The binder covers a patch of strands and loops on deoxycytidine triphosphate deaminase, where exposed backbone groups lie among hydrophobic and charged side chains. It is a helical minibinder of 63 residues.

Target sequence: MILTGREIKKNYRNGSIVITPFNEVNLEPNSYKFHLGDTISPYNCELIDAYNLDKRRKVEKIKIPEEGYVLHPRKFYLGCTFESMGSHLHACELYARFSTGSAGIFIQTSAPLGHTGAIIPWTLEIVVLQSIRIYVGMPIGKICFWKNFGEPDVYTGRYSNSKTMLYSLLTRNNP

Starting binder: FFLSPESQDIRMKSDLATLEDVLKNGTDELKKNHLEHVRSAIKQVDDPEKYQRELERIIRKYR

Structure prediction before any mutation:
């Protein structure tokens, strides 16, 4: 069951949901509106090898200036949420979407499903179809929280990060 | 680290303030969870020792 904004607020106040920093004006009927962090990293790679994604190219981290930073089409950017977000009791989903004035911006979190207990700043994967100027702290998406059904699986740490993510994807769809 | 040092400071101060409130008024489970969260967050900032000292001060205050 998806939490209402009132239930998100209740769980923020009792510490079960962590959103830092928190501002009540960002609560929505079934979500919390989150914002762009203050750095952006353009991807400087002409070729990506699908079997070697961890190549040791350094992505330059740029502080977004007060006047904004222009993103360009056919480039890939990494950003982050300004907030650290998650829950000790709930799973969450992030809908990172910029809809105002543009049909040409796609923003995705690298892991849109947040496991119960994952309380992190979220990486944003950003592609644009047209040049757009972005600003620190602009609203960039929303997070919703889900009440878990069933007993949680025991997390022993014997899974790799990729195996761990796959296992969670498989289990969240089971009634 | 993805945020500037200034933005990291805002987040860390918010996390530490929340931890302090949980240590005053929270259940044992919430205290454990928030301590784990703050310790993990400290490892992800540019200057972990700055916030480690404040964490240790808070823990000592509510021991």
């Amino acid at each position: 069951m998806i939490l209402t904004g009132r239930e998100i607020k209740k769980n923020y106040r009792n510490g079960s949901i962590v959103i830092t920093p928190f501002n009540e004006v960002n609560l929505e009927p079934n979500s919390y509106k989150f914002h762009l962090g203050d750095t952006i990293s353009p991807y400087n790679c002409e070729l990506i090898d699908a079997y070697n994604l961890d190549k040791r190219r350094k992505v330059e981290k740029i502080k977004i200036p007060e006047e904004g930073y222009v993103l360009h089409p056919r480039k890939f950017y990494l950003g982050c949420t300004f907030e650290s977000m998650g829950s000790h009791l709930h799973a969450c989903e992030l809908y990172a979407r910029f809809s105002t004035g543009s049909a040409g911006i796609f923003i995705q979190t690298s892991a849109p499903l947040g496991h119960t207990g994952a309380i992190i700043p979220w990486t944003l994967e950003i592609v644009v179809l047209q040049s757009i100027r972005i600003y620190v702290g602009m609203p960039i998406g929303k997070i919703c929280f889900w009440k878990n059904f069933g007993e949680p699986d025991v997390y022993t740490g014997r899974y790799s990060n990729s195996k761990t993510m796959l296992y969670s994807l498989l289990t969240r769809n089971n009634p | 680290f993805f945020l500037s040092p200034e933005s990291q400071d805002i987040r860390m101060k918010s996390d530490l303030a929340t931890l302090e409130d949980v240590l005053k008024n929270g259940t044992d489970e919430l205290k454990k969870n928030h301590l784990e969260h703050v310790r993990s967050a400290i490892k992800q900032v540019d200057d972990p020792e700055k916030y480690q000292r404040e964490l240790e001060r808070i823990i000592r205050k509510y021991r």

All structures and effects on binding here are computed, not measured, and reflect how a structure prediction model rates the interface. Each round mutates the template, meaning the best design so far.

## Round 1: position 37

What does H37→V do in the binder's second helix?

The modelled interaction gets weaker, so the starting design remains the template. The histidine rests against target I119 and hydrogen-bonds to its backbone. Valine's side chain cannot make that bond, a plausible cause, though the variant has no reliable placement to inspect.

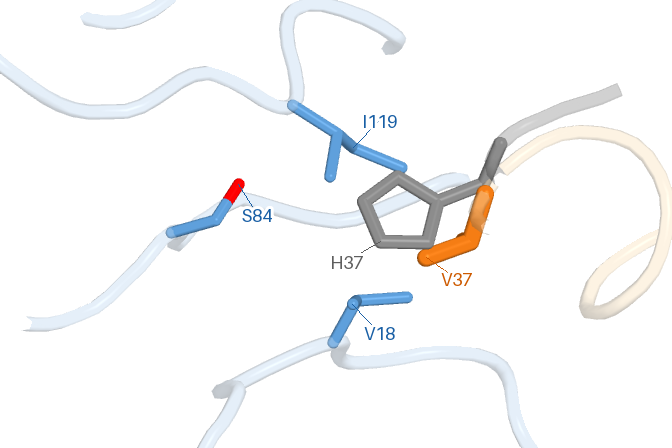
H37→V near target V18, S84 and I119, with the old side chain gray, the new one orange and target residues blue. Only one of the repeated predictions is pictured each time, with dashes for its possible hydrogen bonds; the description keeps to bonds found in a majority of the models.

## Round 2: positions 15 and 40

How do D15→L and S40→Q fare together?

They bring a large predicted gain, and both enter the template. In the first helix, leucine gives up aspartate's hydrogen bond to target T20 but still packs there, perhaps sparing the cost of partly burying a charge. Binder R11 gains contact with target T20 and a bond to the F82 backbone, while binder H34 loses its bond to target G15. Position 40 makes no lasting contact, so L15 is the likelier contributor, but neither mutation is tested alone.

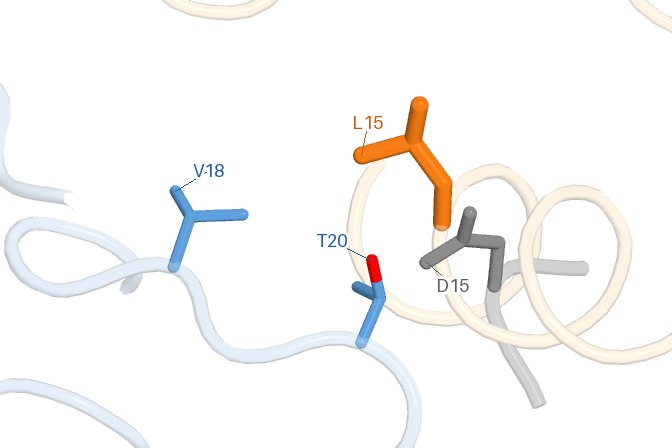
D15→L beside target V18 and T20.

## Round 3: position 34

What follows from H34→N in the second helix?

The variant is a better predicted binder and becomes the template. Histidine lies against target V18 and bonds to target H88, whereas asparagine bonds to the backbone of target G15. The compact amide may fit this loop better. Nearby, binder L30 shifts from target G15 and H88 to N14 and S16.

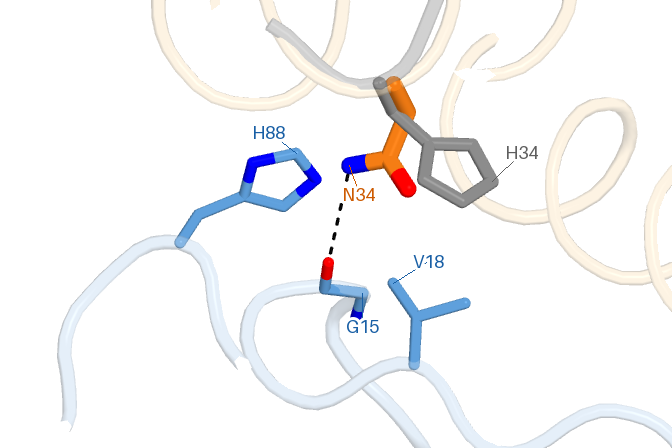
H34→N among target G15, V18 and H88.

## Round 4: positions 6, 15, 40 and 44

What happens with E6→Q, L15→P, Q40→N and Q44→W?

The calculation strongly disfavors the set, which is dropped. No dependable pose emerges. Glutamine lacks the charge for E6's salt bridge with target K63, and proline could distort the first helix where L15 meets target T20. Positions 40 and 44 have no steady contacts to lose, but cannot be ruled out.

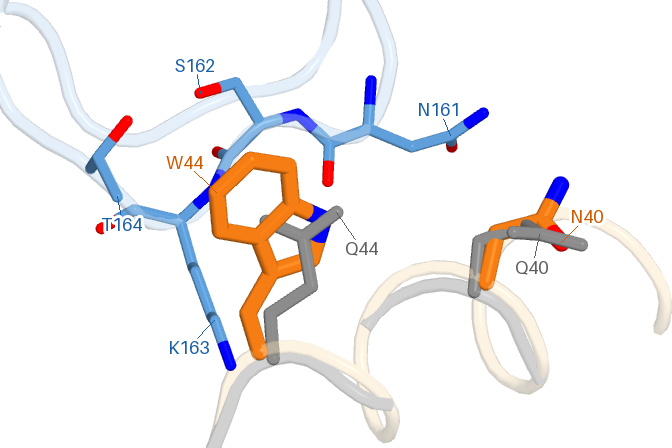
Q44→W and Q40→N overlaid on the template's pose, with target N161, S162, K163 and T164.

## Round 5: positions 34 and 43

How does the second helix take N34→D with K43→S?

The predicted loss is large, and the template stands. The variant cannot be placed with confidence. Aspartate resembles asparagine in shape, but its charged side chain cannot donate a hydrogen bond, which may break the link to the target G15 backbone. Binder K43 has no regular target partner, though replacing it could also matter.

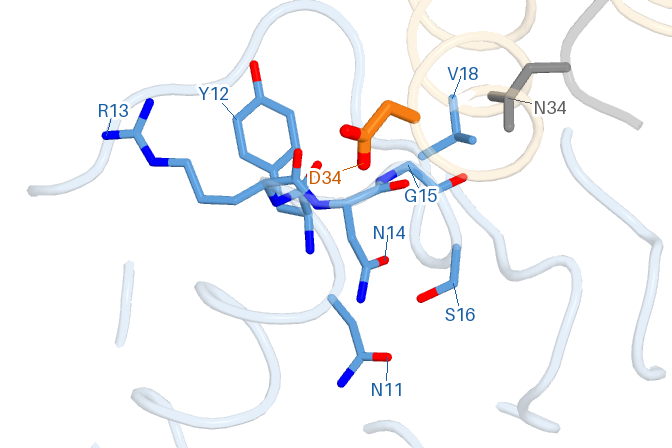
N34→D overlaid on the template's pose, near target N14, G15, S16 and V18.

## Round 6: positions 1 and 33

Do F1→W and N33→L make a difference?

Predicted binding is about the same, and neither is kept. Position 1 bonds to target K61 through its own backbone, which either residue can supply. Leucine at 33 leans on target H88, as asparagine does.

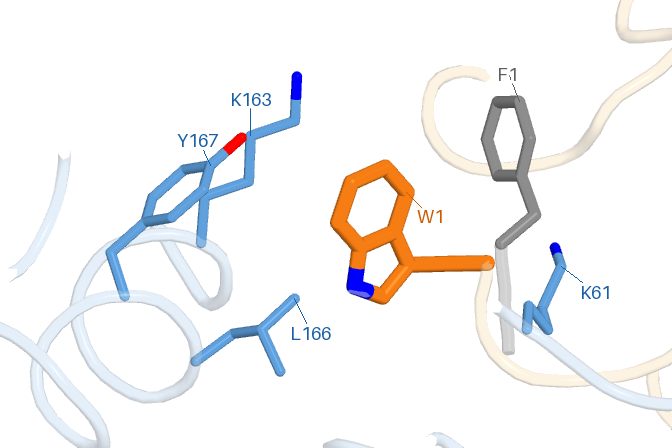
F1→W with target K61, K163, L166 and Y167.

## Round 7: positions 11 and 33

What comes of pairing R11→I with N33→T?

The modelled interaction gets much weaker, and the pair is discarded. From the first helix, R11 touches target T20, S84 and P121 and bonds to the backbone of T81 and F82. Short, nonpolar isoleucine cannot reproduce those bonds. That is a likely cause, but the pose is uncertain, and threonine may also disturb the contact with target H88.

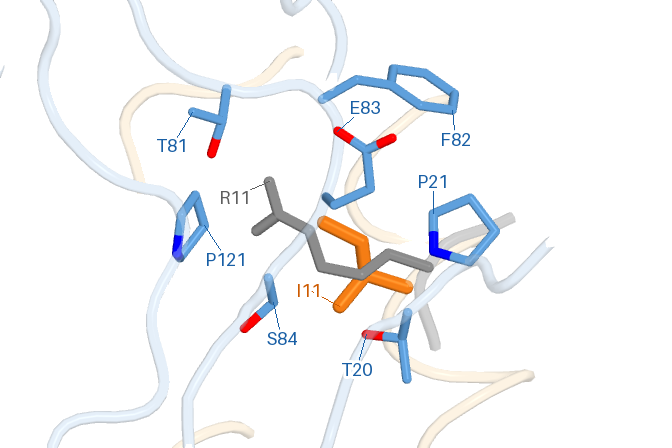
R11→I near target T20, T81, F82, S84 and P121.

## Round 8: positions 11 and 44

What about R11→K, which preserves the charge, together with Q44→A?

This is a far poorer predicted binder, so the template is unchanged. Lysine bonds to target S84 but misses the T81 and F82 backbone and the packing on T20 and P121. Binder I10 also loses target F82. Since position 44 has no steady contact, the result suggests that arginine's broad, multi-donor tip matters beyond its charge.

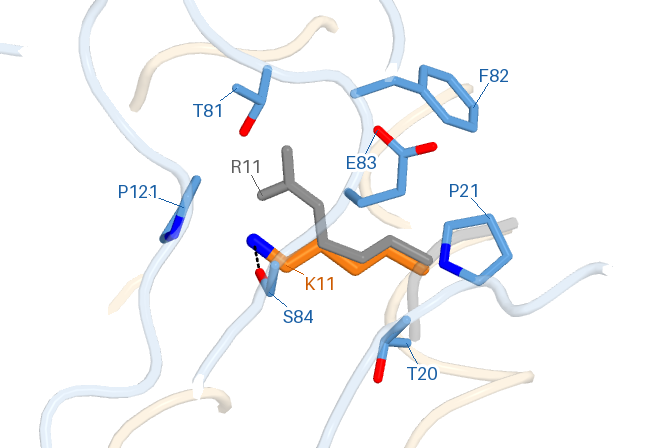
R11→K near target T81, F82, S84 and P121.

## Round 9: positions 2, 18, 30 and 33

Where do F2→G, T18→H, L30→F and N33→L lead?

The modelled interaction gets stronger, and all four are carried forward. Where threonine only grazes the target, H18 bonds to the target Y12 backbone and packs against Y12 and V18. The larger F30 adds target G15 and L89 to its contacts with N14 and S16. Glycine keeps the backbone bond to target T39 but gives up C80, and binder F1 loses its bond to target K61. L33 stays on target H88. The two new rings plausibly help, though neither is isolated.

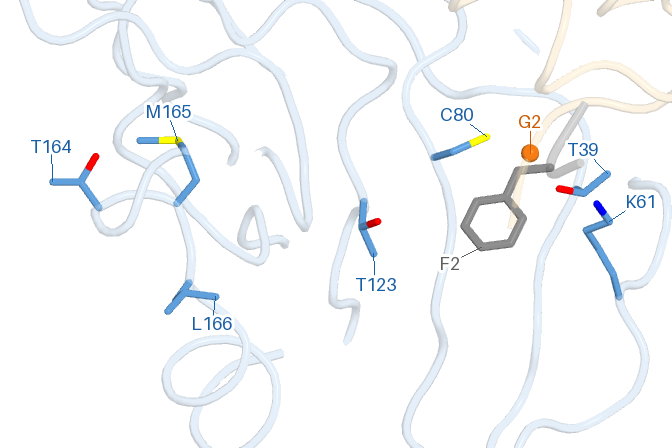
F2→G with target T39, K61, C80 and T123.

## Round 10: positions 7 and 34

What is the effect of S7→A plus N34→E?

The pair is disfavored by the calculation and left behind. Alanine lacks the hydroxyl that bonds to target D38, and it only brushes target F82. Glutamate keeps the bond that N34 now makes to target H88 and reaches V18, but loses the bond to the G15 backbone. Either missing bond could be responsible.

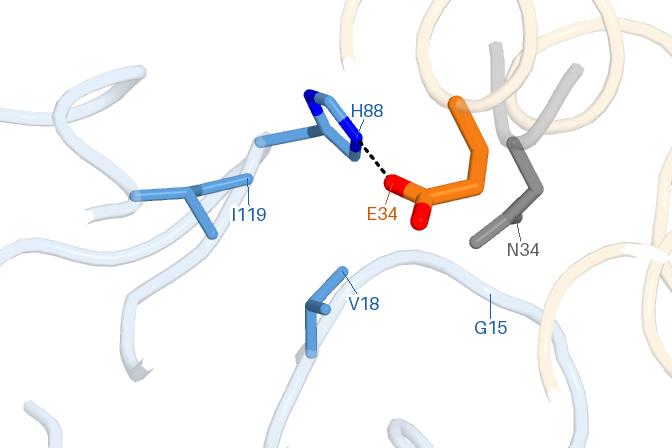
N34→E among target G15, V18, H88 and I119.

## Round 11: position 1

Does F1→Y, adding a hydroxyl at the binder's tip, matter?

The prediction holds level, and the template keeps phenylalanine. Its ring rests on target T123, whereas tyrosine merely skims target K61. The T123 contact therefore seems to contribute little.

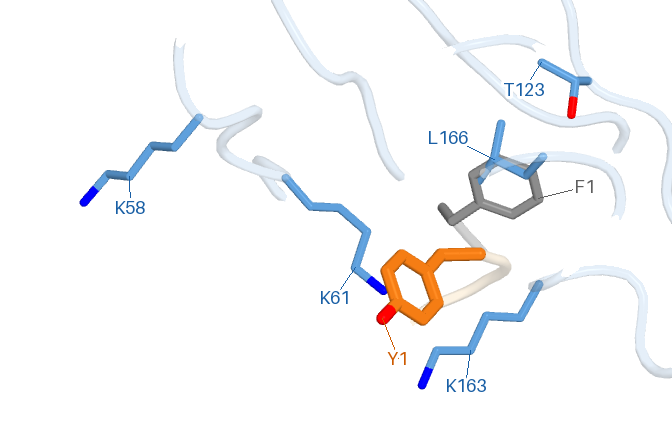
F1→Y with target K58, K61 and T123.

## Round 12: positions 1, 11, 14 and 30

How does the design respond to F1→M, R11→E, S14→L and F30→M?

It shows a predicted loss, so none is adopted. Glutamate reverses the charge at 11 and bonds to target S84 in place of the T81 and F82 backbone. L14 retains target P21 but loses T20, M30 loses target N14 and G15, and M1 finds no lasting partner. With contacts thinning in several places, no single mutation can be blamed.

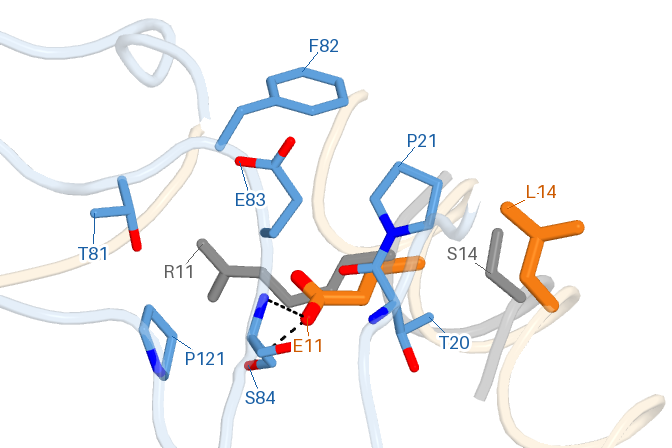
R11→E and S14→L near target T20, P21, T81, F82 and S84.

## Round 13: position 10

What does trimming the first helix's side chain with I10→V do?

Modelled binding is essentially unchanged, and isoleucine stays. Both branched side chains sit against target F82, so the extra carbon appears dispensable.

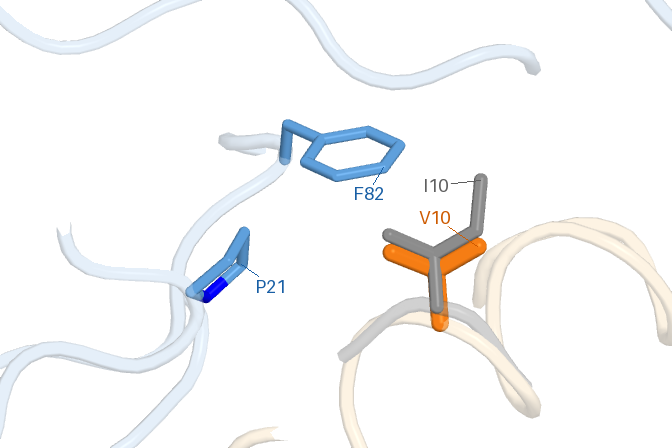
I10→V beside target P21 and F82.

## Round 14: position 4

How does S4→L play out in the binder's opening loop?

The calculation has no clear preference, and serine is retained. Leucine keeps the backbone bond to target D38 and packs against D38, T39 and K63. This wider packing may offset the loss of serine's side-chain bond and of the salt bridge from binder E6 to target K63.

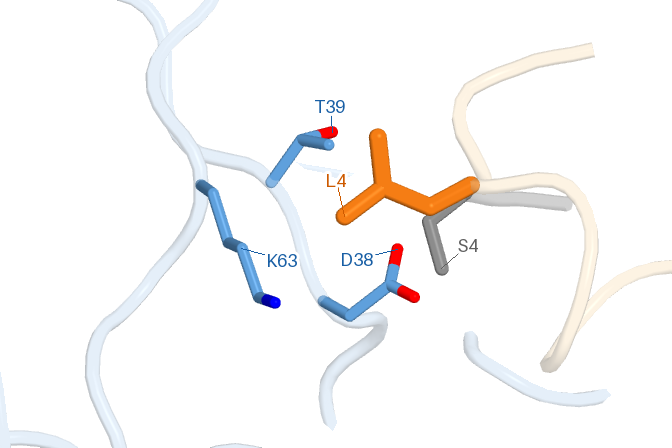
S4→L beside target D38, T39 and K63.

## Round 15: positions 14, 18, 37 and 57

What results from S14→A, H18→Y, H37→Y and R57→E?

A large predicted loss rules out the set, and no trustworthy pose is found. The bulkier tyrosines may fit poorly where H18 meets target Y12 and V18 and where H37 meets target I119. Alanine alters a residue facing target T20 and P21, while R57, in the third helix, has no stable target contact. Their separate effects are unresolved.

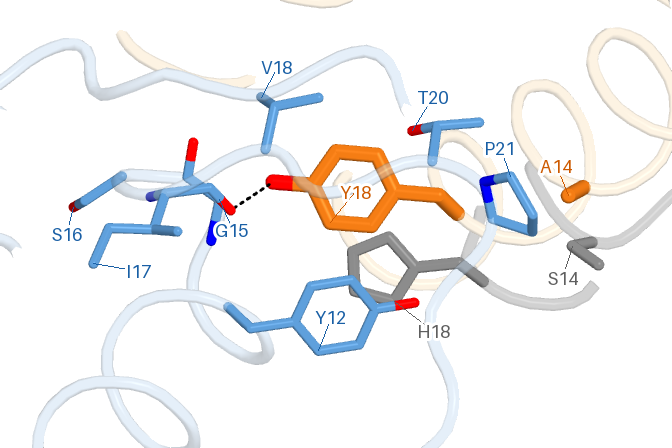
H18→Y and S14→A overlaid on the template's pose, near target Y12, V18, T20 and P21.

## Round 16: positions 1, 3, 22 and 30

What if four hydrophobic residues turn polar through F1→D, L3→K, V22→T and F30→S?

The result is a poorer predicted binder, which is set aside. D1 gains a salt bridge with target K61, T22 touches target G15, and S30 bonds to the target N14 backbone. However, L3's packing on target G37, C80 and F82 disappears, as do F30's contacts with target S16 and L89 and binder S4's backbone bond to target D38. The new polar links apparently fail to compensate.

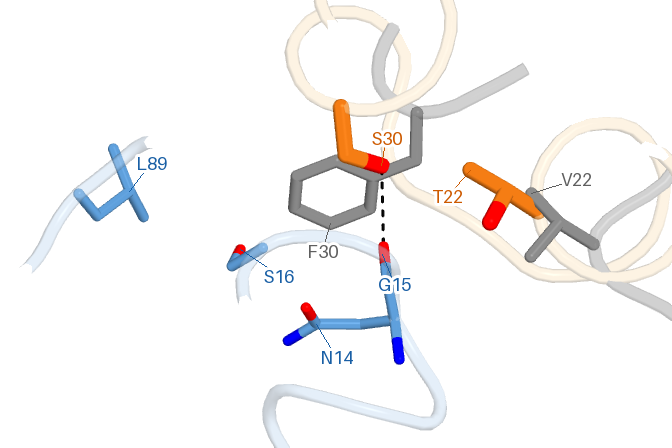
F30→S and V22→T near target N14, G15, S16 and L89.

## Round 17: position 4

How does a positive charge, from S4→K, affect the opening loop?

The modelled interaction weakens, so serine remains. Lysine contacts target E66, abandoning both bonds to D38 and the packing on K63, and binder L3 comes off target G37 and C80. Since leucine is tolerated here, charge or reach seems a likelier cause than bulk alone.

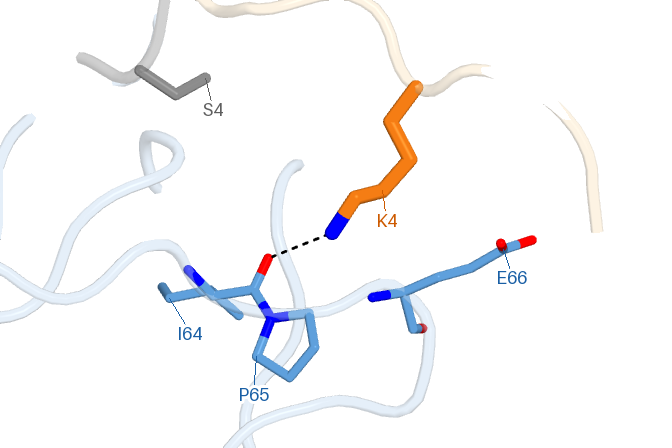
S4→K with the template overlaid on the new pose, near target I64, P65 and E66.

## Round 18: positions 1, 10, 15 and 22

What do F1→Q, I10→M, L15→Y and V22→A do together?

They are heavily disfavored by the calculation and are not kept. Q1 loses target T123, but M10 still meets target F82, Y15 touches target V18 as well as T20, and position 22 stays peripheral. These contacts do not explain so large a drop.

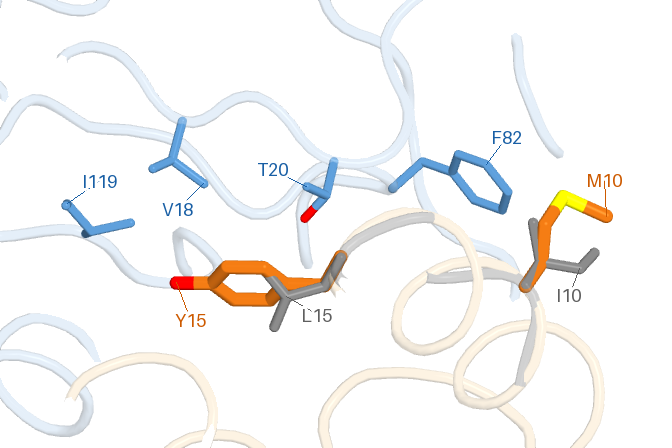
L15→Y and I10→M with target V18, T20, F82 and I119.

## Which design comes out on top?

The template from round 9 is the best overall, and a far better predicted binder than the start, with a confidently modelled interface. It carries F2→G, D15→L, T18→H, L30→F, N33→L, H34→N and S40→Q.

Final binder: FGLSPESQDIRMKSLLAHLEDVLKNGTDEFKKLNLEHVRQAIKQVDDPEKYQRELERIIRKYR

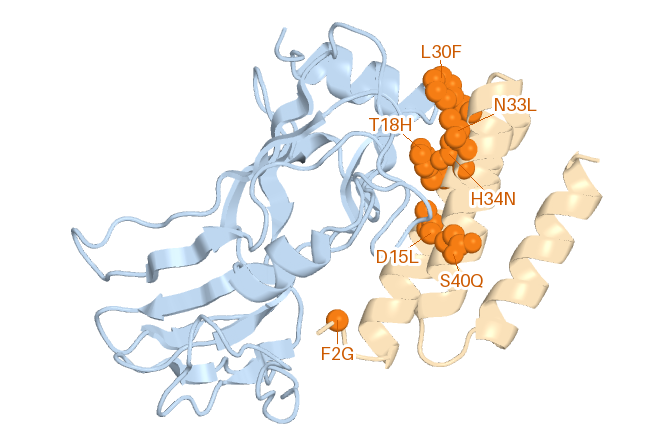
The whole final complex, with the target pale blue, the binder pale orange and side chains that differ from the start as orange spheres.

## What does this target want from a binder?

The predictions favor side chains that hydrogen-bond to exposed target backbone: arginine at 11 for target T81 and F82, asparagine at 34 for G15, and histidine at 18 for Y12. Around these they favor hydrophobic packing, with binder L3 on target C80 and F82, isoleucine or valine at 10 on F82, leucine at 15 on T20, and phenylalanine at 30 across N14 to S16 and L89. Histidine at 37 suits target I119, and serine at 7 suits target D38. Many of these preferences are inferred from grouped mutations.

Binder position 1 accepts different aromatic rings, and position 4 takes serine or leucine. The calculations argue against lysine at 4 and valine at 37 and, less directly, against replacing R11, acids at 34, proline at 15, and polar residues at 3 and 30.